Designing a minibinder against YflN

A tryptophan on one helix of the putative metallo-hydrolase YflN offers a binder two things: a broad ring to lie against and an NH that can donate a hydrogen bond. Around it are hydrophobic helices and loops, bordered by several arginines. Our binder for this site has 65 residues. The structures and binding effects that follow are a model's presumably reasonable predictions, and none has been measured.

Target: MIRLAEDLELLRGFPPYAVNVYLMGGVLVDAGTRFATGRILRQLRGRKIEAHVLTHAHPDHQGASRAVCETFGVPLWCGEADADAAETEGLIMARMPPHWLSRTVGPRWTGPAHPVSRRLREGDDVGGFTVLETPGHTAGHISFWRERDRVLVLGDVVANLHIYLGVAMLREPERVFSLDPAENRRSARRIAALEPRLIAFGHGPPLRDPRRFARFVERFAD

Starting binder: MYDLLLKLLKDDDPEVLAVALFTFFPLAEGKRENGDPEVTEEEFEELKKAFKKRFPGNRWINEYI

Predicted starting complex, target first:
């Protein structure tokens, strides 16, 4: 694992930063695609895990959730508006924007559904972080904020990845994967106003430059 | 999976190509880590050649695949 901040570690990925999974104060944040199951379980061996949480119920963030929860005997948590999708077989895909591309590839990434035992809301505590509701990408998308050192675990409100080159580049999520892009931009503006010292993304390496994030958000035409 | 990825690589749409990469990398991980049966060894070797040809500047393909 790579230490990013106090009680925040990034699991090593394949390739690095393509689909990020974090250990946040004993809580596993996200679970990659179903293909990441072995890599995730192997890196958690010997670690104390108390719960597993999703930033959102998408195929590339939920893939190993059941395996993690069953292997470590820990509960699954997620944002209230995404919870039924996380716990109901087939519903993650049914809620994706209707696009032939996402509907073709999404089922191949998706892992099995698993019961959600906490439906998180704004202000809840998870792993020493405060839940922020950051909707738009999905209805129940959540981020995790620690004010004392201004650390943010963002999810997919903004990506920091140029997939063609494998390097850092701030990008909005692809429209084919976002339920409500305008709402997502409002969530991104809220995040920029917090001036986080560290942003940990769902995709891409961490960013320690709040001005770069703010300038990116300022370019939104809407 | 094999036929799907080859089809996606023929598209010129940047979104389709991004999805092809986001599909190929997890597939490669599954193959390497678990012997994932989504593609045969022969199919996987052909996919590697196709992706390398389509994205010759991609550092992840060059370093990890």
């Amino acid at each position: 694992m790579i230490r990013l901040a106090e009680d925040l570690e990034l699991l090593r990925g394949f390739p690095p930063y393509a689909v990020n999974v974090y250990l946040m104060g004993g809580v596993l944040v996200d679970a990659g695609t179903r293909f990441a199951t072995g890599r995730i379980l192997r890196q958690l061996r010997g670690r104390k895990i108390e719960a597993h949480v999703l930033t959102h119920a998408h195929p590339d963030h939920q893939g190993a959730s059941r395996a993690v929860c069953e292997t470590f005997g820990v509960p699954l948590w997620c944002g209230e508006a995404d919870a039924d999708a996380a716990e109901t077989e087939g519903l993650i895909m049914a809620r994706m924007p209707p696009h032939w591309l996402s509907r073709t590839v999404g089922p191949r990434w998706t892992g099995p559904a698993h019961p959600v035992s906490r439906r998180l809301r704004e202000g809840d505590d998870v792993g020493g972080f405060t839940v922020l509701e950051t909707p738009g990408h999905t209805a129940g998308h959540i981020s995790f904020w620690r004010e004392r050192d201004r650390v943010l675990v963002l999810g997919d409100v903004v990506a920091n990845l140029h997939i063609y080159l494998g390097v850092a580049m701030l990008r909005e999520p692809e429209r084919v994967f976002s339920l409500d892009p305008a709402e997502n931009r409002r969530s991104a503006r809220r995040i920029a106003a917090l001036e986080p010292r560290l942003i940990a993304f769902g995709h891409g390496p961490p960013l320690r430059d709040p001005r770069r994030f703010a300038r990116f958000v300022e370019r939104f035409a809407d | 999976m094999y036929d799907l990825l080859l089809k996606l690589l023929k598209d010129d749409d940047p979104e389709v190509l991004a999805v092809a990469l986001f599909t190929f990398f997890p597939l490669a991980e599954g193959k390497r880590e678990n012997g994932d049966p989504e593609v045969t060894e022969e199919e996987f070797e052909e996919l590697k050649k196709a992706f390398k040809k389509r994205f010759p500047g991609n550092r992840w393909i060059n370093e990890y695949i």

The tryptophan is target W109, and the binder's second helix makes most of the contacts around it. Edits always name binder residues. Each mutant is made from, and compared with, the best design so far, which we call the incumbent.

We begin with F22N and P26W in the second helix. Binder F22 lies against target W109, L161 and I163, and P26 against target T33 and F35. The pair is likely neutral for binding, so the starting design stays. The asparagine keeps only I163, while the new tryptophan reaches target V19, T33, D60 and W109. One ring may be compensating for the loss of the other.

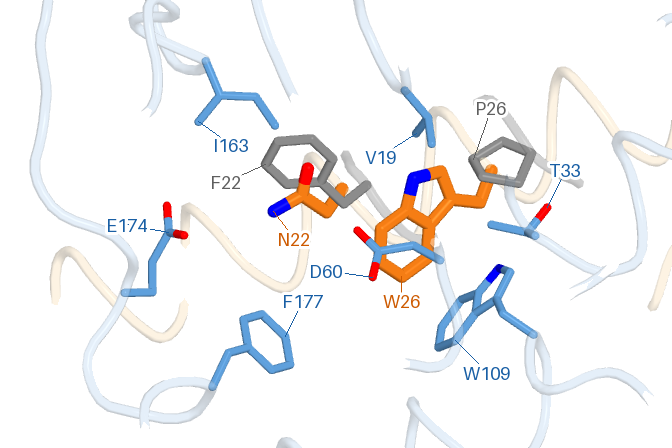
P26W and F22N with target T33, W109 and I163, showing old side chains in gray, new ones in orange and target residues in blue. Dashes in these pictures mark polar contacts in a single prediction; only those that persist from model to model count as bonds in the text.

F25L and W60F both shrink an aromatic residue. Binder F25 touches target P15, and W60, in the fourth helix, touches target P15, A18, L161, I163 and G166. Swap these in and the binder is predicted to end up stronger, so both are carried forward. The smaller residues keep the same partners, and binder T23 gains a hydrogen bond to target W109. Less bulk may let the binder settle better, though neither edit can be credited alone.

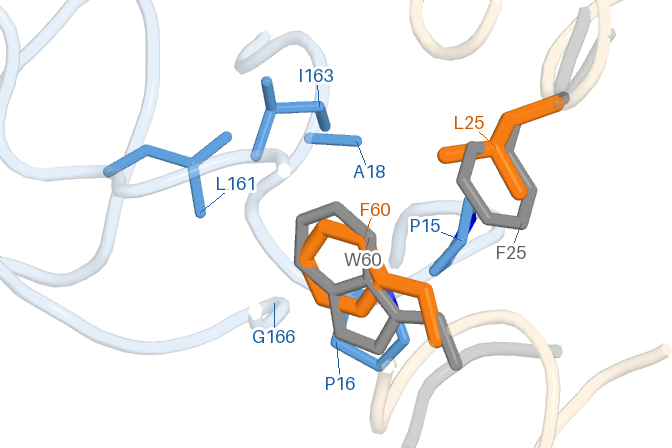
W60F and F25L with target P15, A18, L161 and I163.

Next come V19A and F22Y. Binder V19 sits against target L101, V105 and F177, and F22 against target W109, L161 and I163. Predicted affinity stays level, and the incumbent remains. Alanine no longer reaches F177, while tyrosine keeps the phenylalanine's partners. Either both changes are tolerated or their effects cancel.

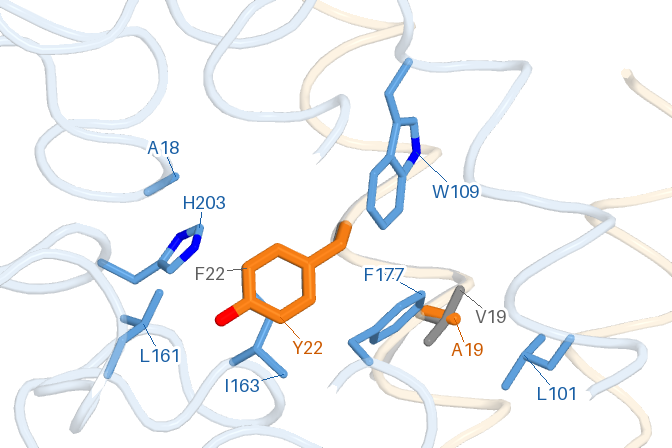
F22Y and V19A with target L101, W109, I163 and F177.

E15I replaces a glutamate, early in the second helix, that touches target E174 and hydrogen-bonds to the backbone of target R175. Following this edit, the binder is expected to bind less tightly than the incumbent. Isoleucine touches target V176 but cannot make the backbone bond, and the bond from binder T23 to target W109 also disappears. In this setting, those losses may outweigh the removal of an acid from beside another acid.

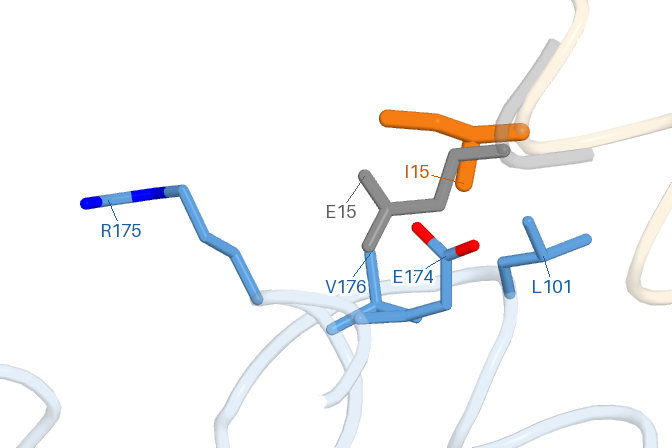
E15I with target E174, R175 and V176.

E29D shortens a second-helix glutamate that rests on target F14 and forms a salt bridge with target R39. Of the incumbent and this mutant, neither is predicted to be the better binder, and the edit is set aside. Aspartate keeps both the contact and the bridge, which suggests that either length of acid can reach.

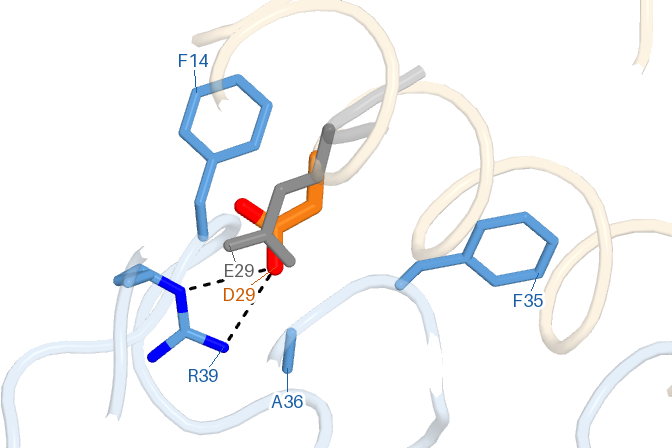
E29D with target F14 and R39.

Now take E15W with A18R. Binder E15 lies by target E174 and R175, while binder A18 only grazes target I163, Y164 and E174. The pair is likely very detrimental to binding. Tryptophan touches E174 and target V176 without the backbone bond. Arginine presses on I163 and Y164 and forms a salt bridge with E174, but it also comes near the positive charge of target R171. Crowding or repulsion could outweigh the new bridge.

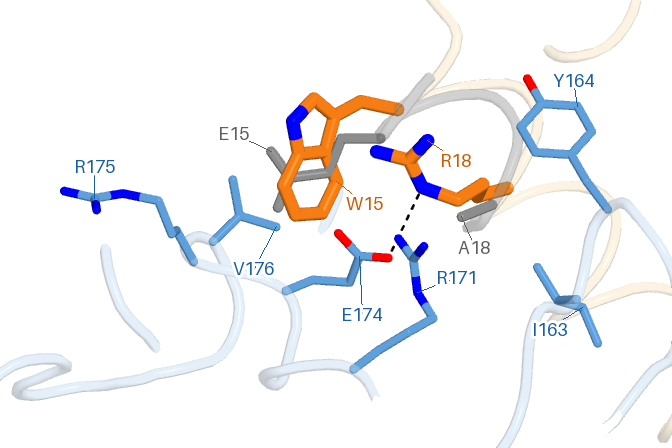
E15W and A18R with target Y164, R171, E174 and V176.

Another mutant combines E15W with T23W. Besides the glutamate, this removes the threonine that touches and hydrogen-bonds to target W109. With both swapped in, the modelled binder ends up much weaker than the incumbent. Binder W15 again meets target E174 and V176, while W23 lies against target T104, V105 and R108 and gives up the bond to W109. Added bulk and lost hydrogen bonds are both plausible causes.

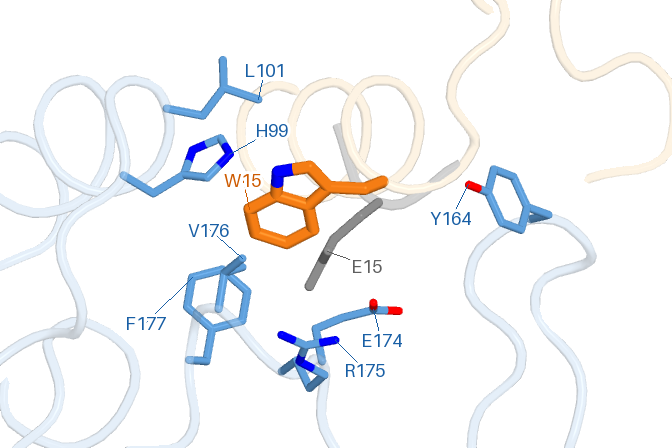
E15W with target E174, R175 and V176.

P26S replaces the second-helix proline that touches target T33 and F35. Predicted affinity rises, and this mutant becomes the incumbent. Serine keeps only F35, but binder V19 now reaches target W109, and binder F22 reaches target V19 and T33. Proline lacks a backbone NH and strains the middle of a helix, so removing it may help its neighbours fit.

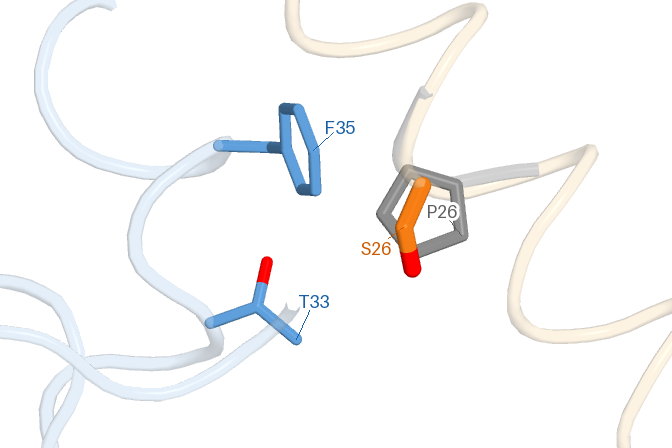
P26S with target T33 and F35.

S26P and F60W restore two starting residues. Binder S26 touches target F35, and F60 touches target P15, L161 and G166. Following these edits, the binder is expected to bind far less tightly. Proline keeps F35 and tryptophan adds target A18 and I163, yet binder F22 loses target T33. The result agrees with the earlier gains and shows that a residue can touch more without helping the design.

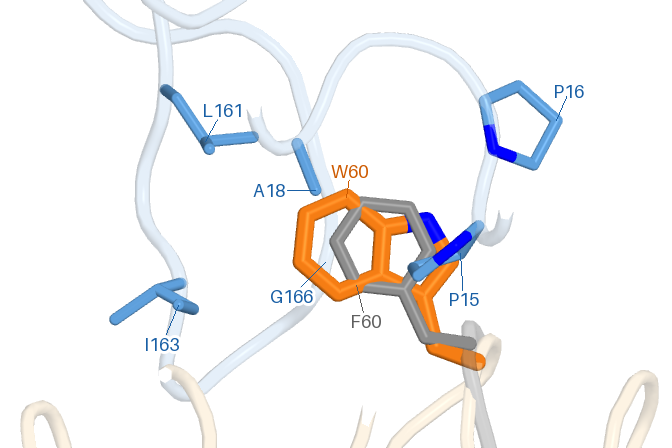
F60W with target P15, A18, L161 and I163.

E15I and E29D now return, together with N34D. In the incumbent, E15 lies near the like charge of target E174 and bonds to the backbone of target R175 and V176. Binder E29 touches target F14, F35 and A36 and pairs with target R39, and N34, in a loop, bonds to the backbone of target F35 and G38. Of the two designs, the better predicted binder is the mutant, so all three edits are carried forward.

Binder I15 touches E174 without charge repulsion, D29 keeps F14 and the bridge to R39, and D34 has no lasting target contact. Alone, E15I scored as a loss and E29D as neutral, so the gain may come from N34D, the combination, or the serine now at position 26. The contacts do not settle it.

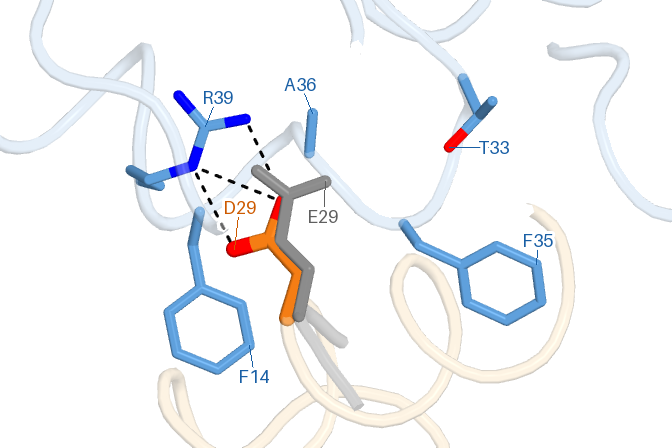
E29D with target F14, F35 and R39.

S26T adds a methyl group to the serine beside target F35. It is likely neutral for binding, and serine stays. Threonine keeps F35 and also touches and hydrogen-bonds to target T33. The bond may merely replace one to water.

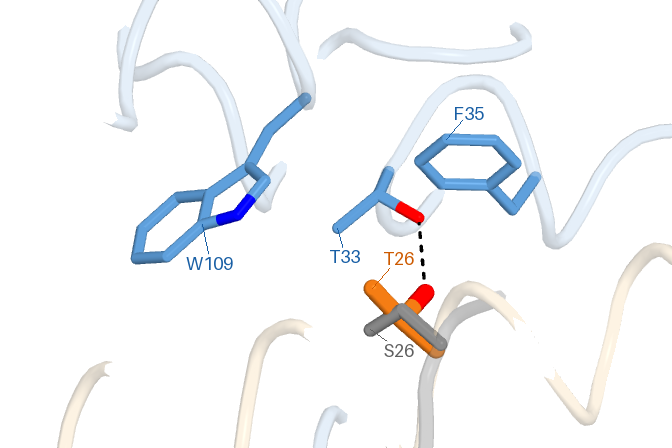
S26T with target T33 and F35.

F22W, L25I and E33I all fall in the second helix. Binder F22 now nestles among target A18, V19, T33, D60, W109 and I163, and L25 touches target P15 and I163. Binder E33 lies on target G38 and R39 and forms a salt bridge with target R42. Swap in all three and the binder is predicted to end up weaker. Tryptophan trades V19, T33 and D60 for target L161 and H203, I25 loses I163, and I33 cannot pair with R42. Any of these could be responsible.

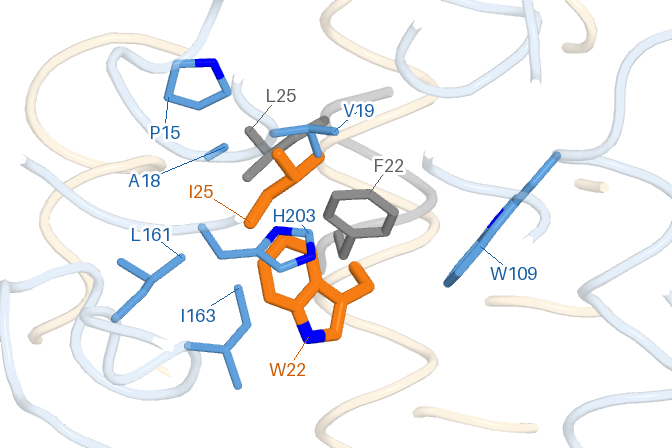
F22W and L25I with target P15, W109, I163 and H203.

Consider M1N, F22L and E33D. The binder's N-terminal methionine touches target F35 and R108, F22 fills the space by target W109 and I163, and E33 pairs with target R42. Computed affinity falls relative to the incumbent. Asparagine hydrogen-bonds to R108 but loses F35, leucine retains only W109, and aspartate keeps the bridge. Reduced hydrophobic contact is a reasonable suspect, though the edits are not separated.

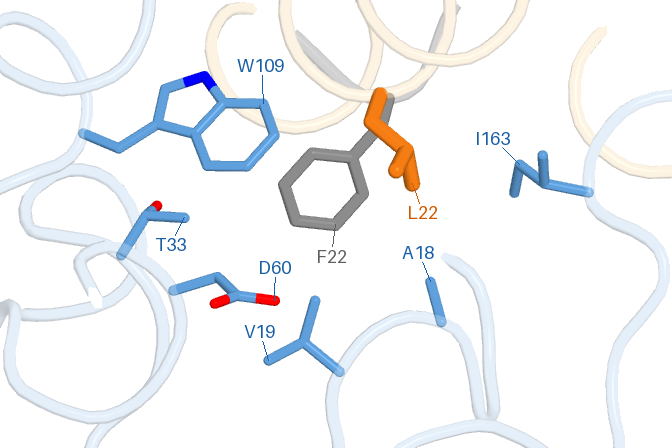
F22L with target V19, T33, W109 and I163.

T23V exchanges the hydroxyl that bonds to target W109 for a methyl group. Following this edit, the binder is expected to bind less tightly. Valine touches target V105 and W109 but has no way to accept a hydrogen bond. Since the two side chains are nearly the same size, the hydroxyl itself probably matters.

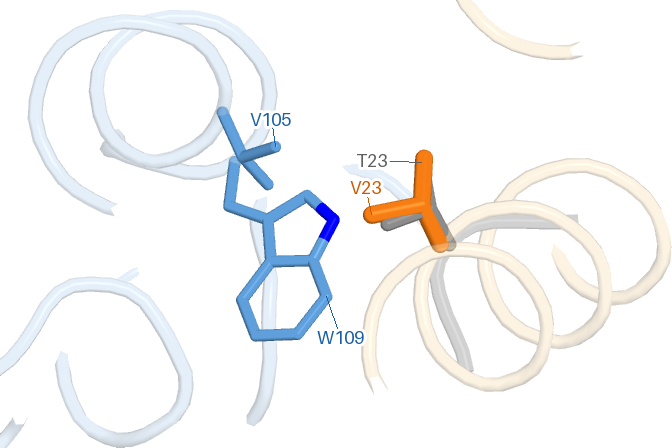
T23V with target V105 and W109.

D11V, A18Y and Y64L are spread along the binder. D11, in a loop, grazes target W100, A18 grazes target I163 and Y164, and Y64, near the C-terminus, covers target F14, P15 and P16. Between this mutant and the incumbent, the predicted better binder is the incumbent, by a wide margin. Valine makes no lasting contact, tyrosine meets I163, Y164 and target F177, and leucine keeps only F14. Crowding at position 18 would fit the A18R mutant too, but uncovering the prolines may also be costly.

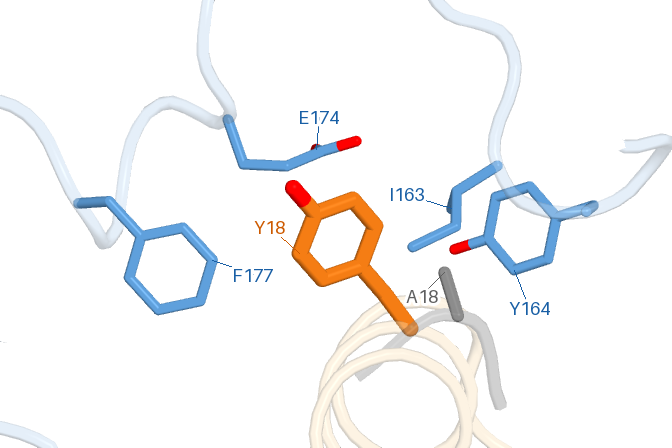
A18Y with target I163, Y164 and F177.

D29T removes the acid that touches target F14 and pairs with target R39. It is likely very detrimental to binding. Threonine still touches F14 and hydrogen-bonds to its backbone, but the salt bridge is gone. Since glutamate and aspartate fared alike here, the charge appears to be what counts.

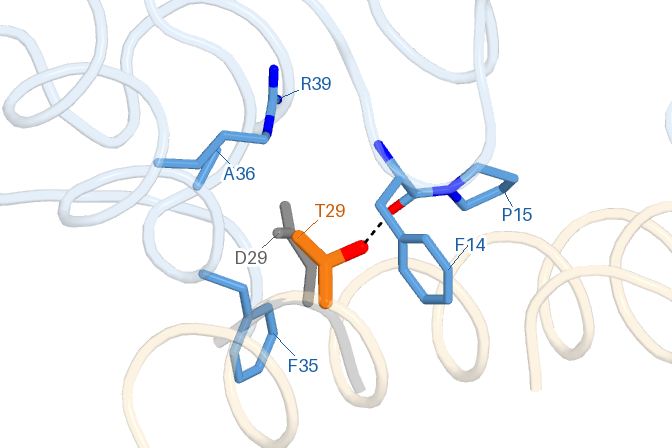
D29T with target F14 and R39.

L17Y enlarges a second-helix leucine that rests on target Y164. Swap in the tyrosine and the modelled binder ends up weaker. It has the same partner, while binder F22 loses target A18 and I163, and binder M1 loses target F35. The larger ring may nudge the helix out of place.

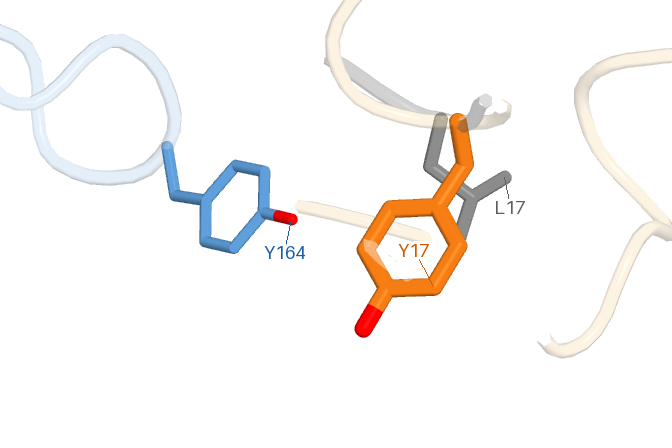
L17Y with target Y164.

Take M1Q, R32T and F55L together. Binder M1 touches target F35 and R108, R32 at the far end of the second helix touches target F14, and F55, in a loop, touches target Y164. Predicted affinity falls relative to the incumbent. Glutamine keeps only R108, threonine drops away from F14, and leucine stays on Y164. Leaving the two target phenylalanines less covered may explain the loss.

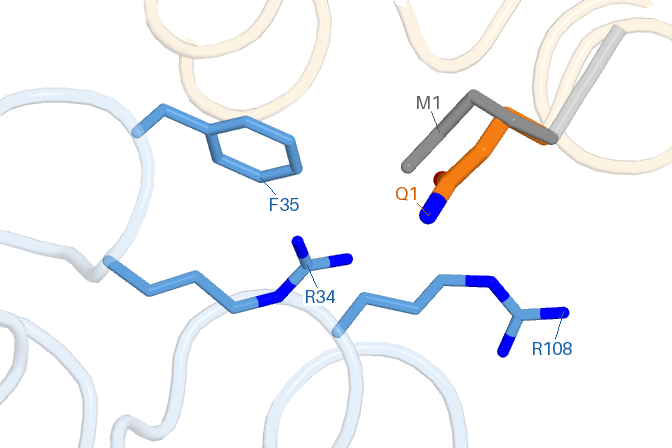
M1Q with target F35 and R108.

The best design overall carries E15I, F25L, P26S, E29D, N34D and W60F. It is predicted to bind far better than the start, and its interface is modelled with confidence.

Final binder: MYDLLLKLLKDDDPIVLAVALFTFLSLADGKREDGDPEVTEEEFEELKKAFKKRFPGNRFINEYI

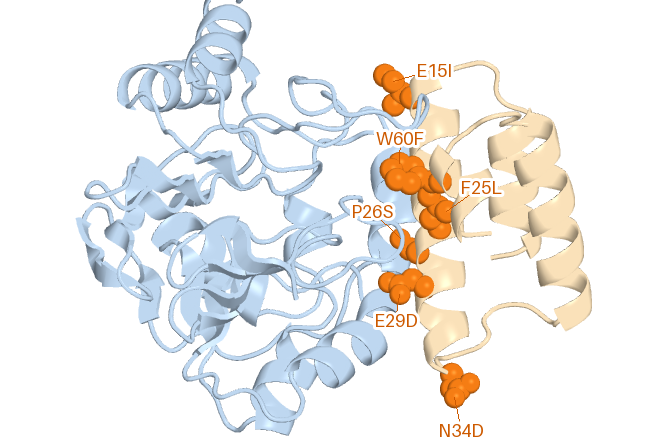
The final complex, with the target in pale blue, the binder in pale orange and the side chains that differ from the start as orange spheres.

For this target, the predictions favor a closely fitted hydrophobic helix with a few well-placed polar groups. The clearest preferences are for an acid at binder position 29 facing target R39, threonine at 23 bonding to target W109, serine or threonine in place of proline at 26 beside target F35, and leucine over tyrosine at 17 against target Y164.

Evidence from combined edits is less certain. It favors phenylalanine at binder position 22 by target W109 and I163, although tyrosine and even asparagine passed in earlier pairings. It also favors leucine at 25 and phenylalanine at 60 around target P15, and it supports keeping binder M1 on target F35, R32 and Y64 on target F14, and an acid at 33 near target R42. Isoleucine at 15 depends on its context. The changes to avoid are large side chains at 15, 18 and 23 and, most clearly, loss of the negative charge at 29.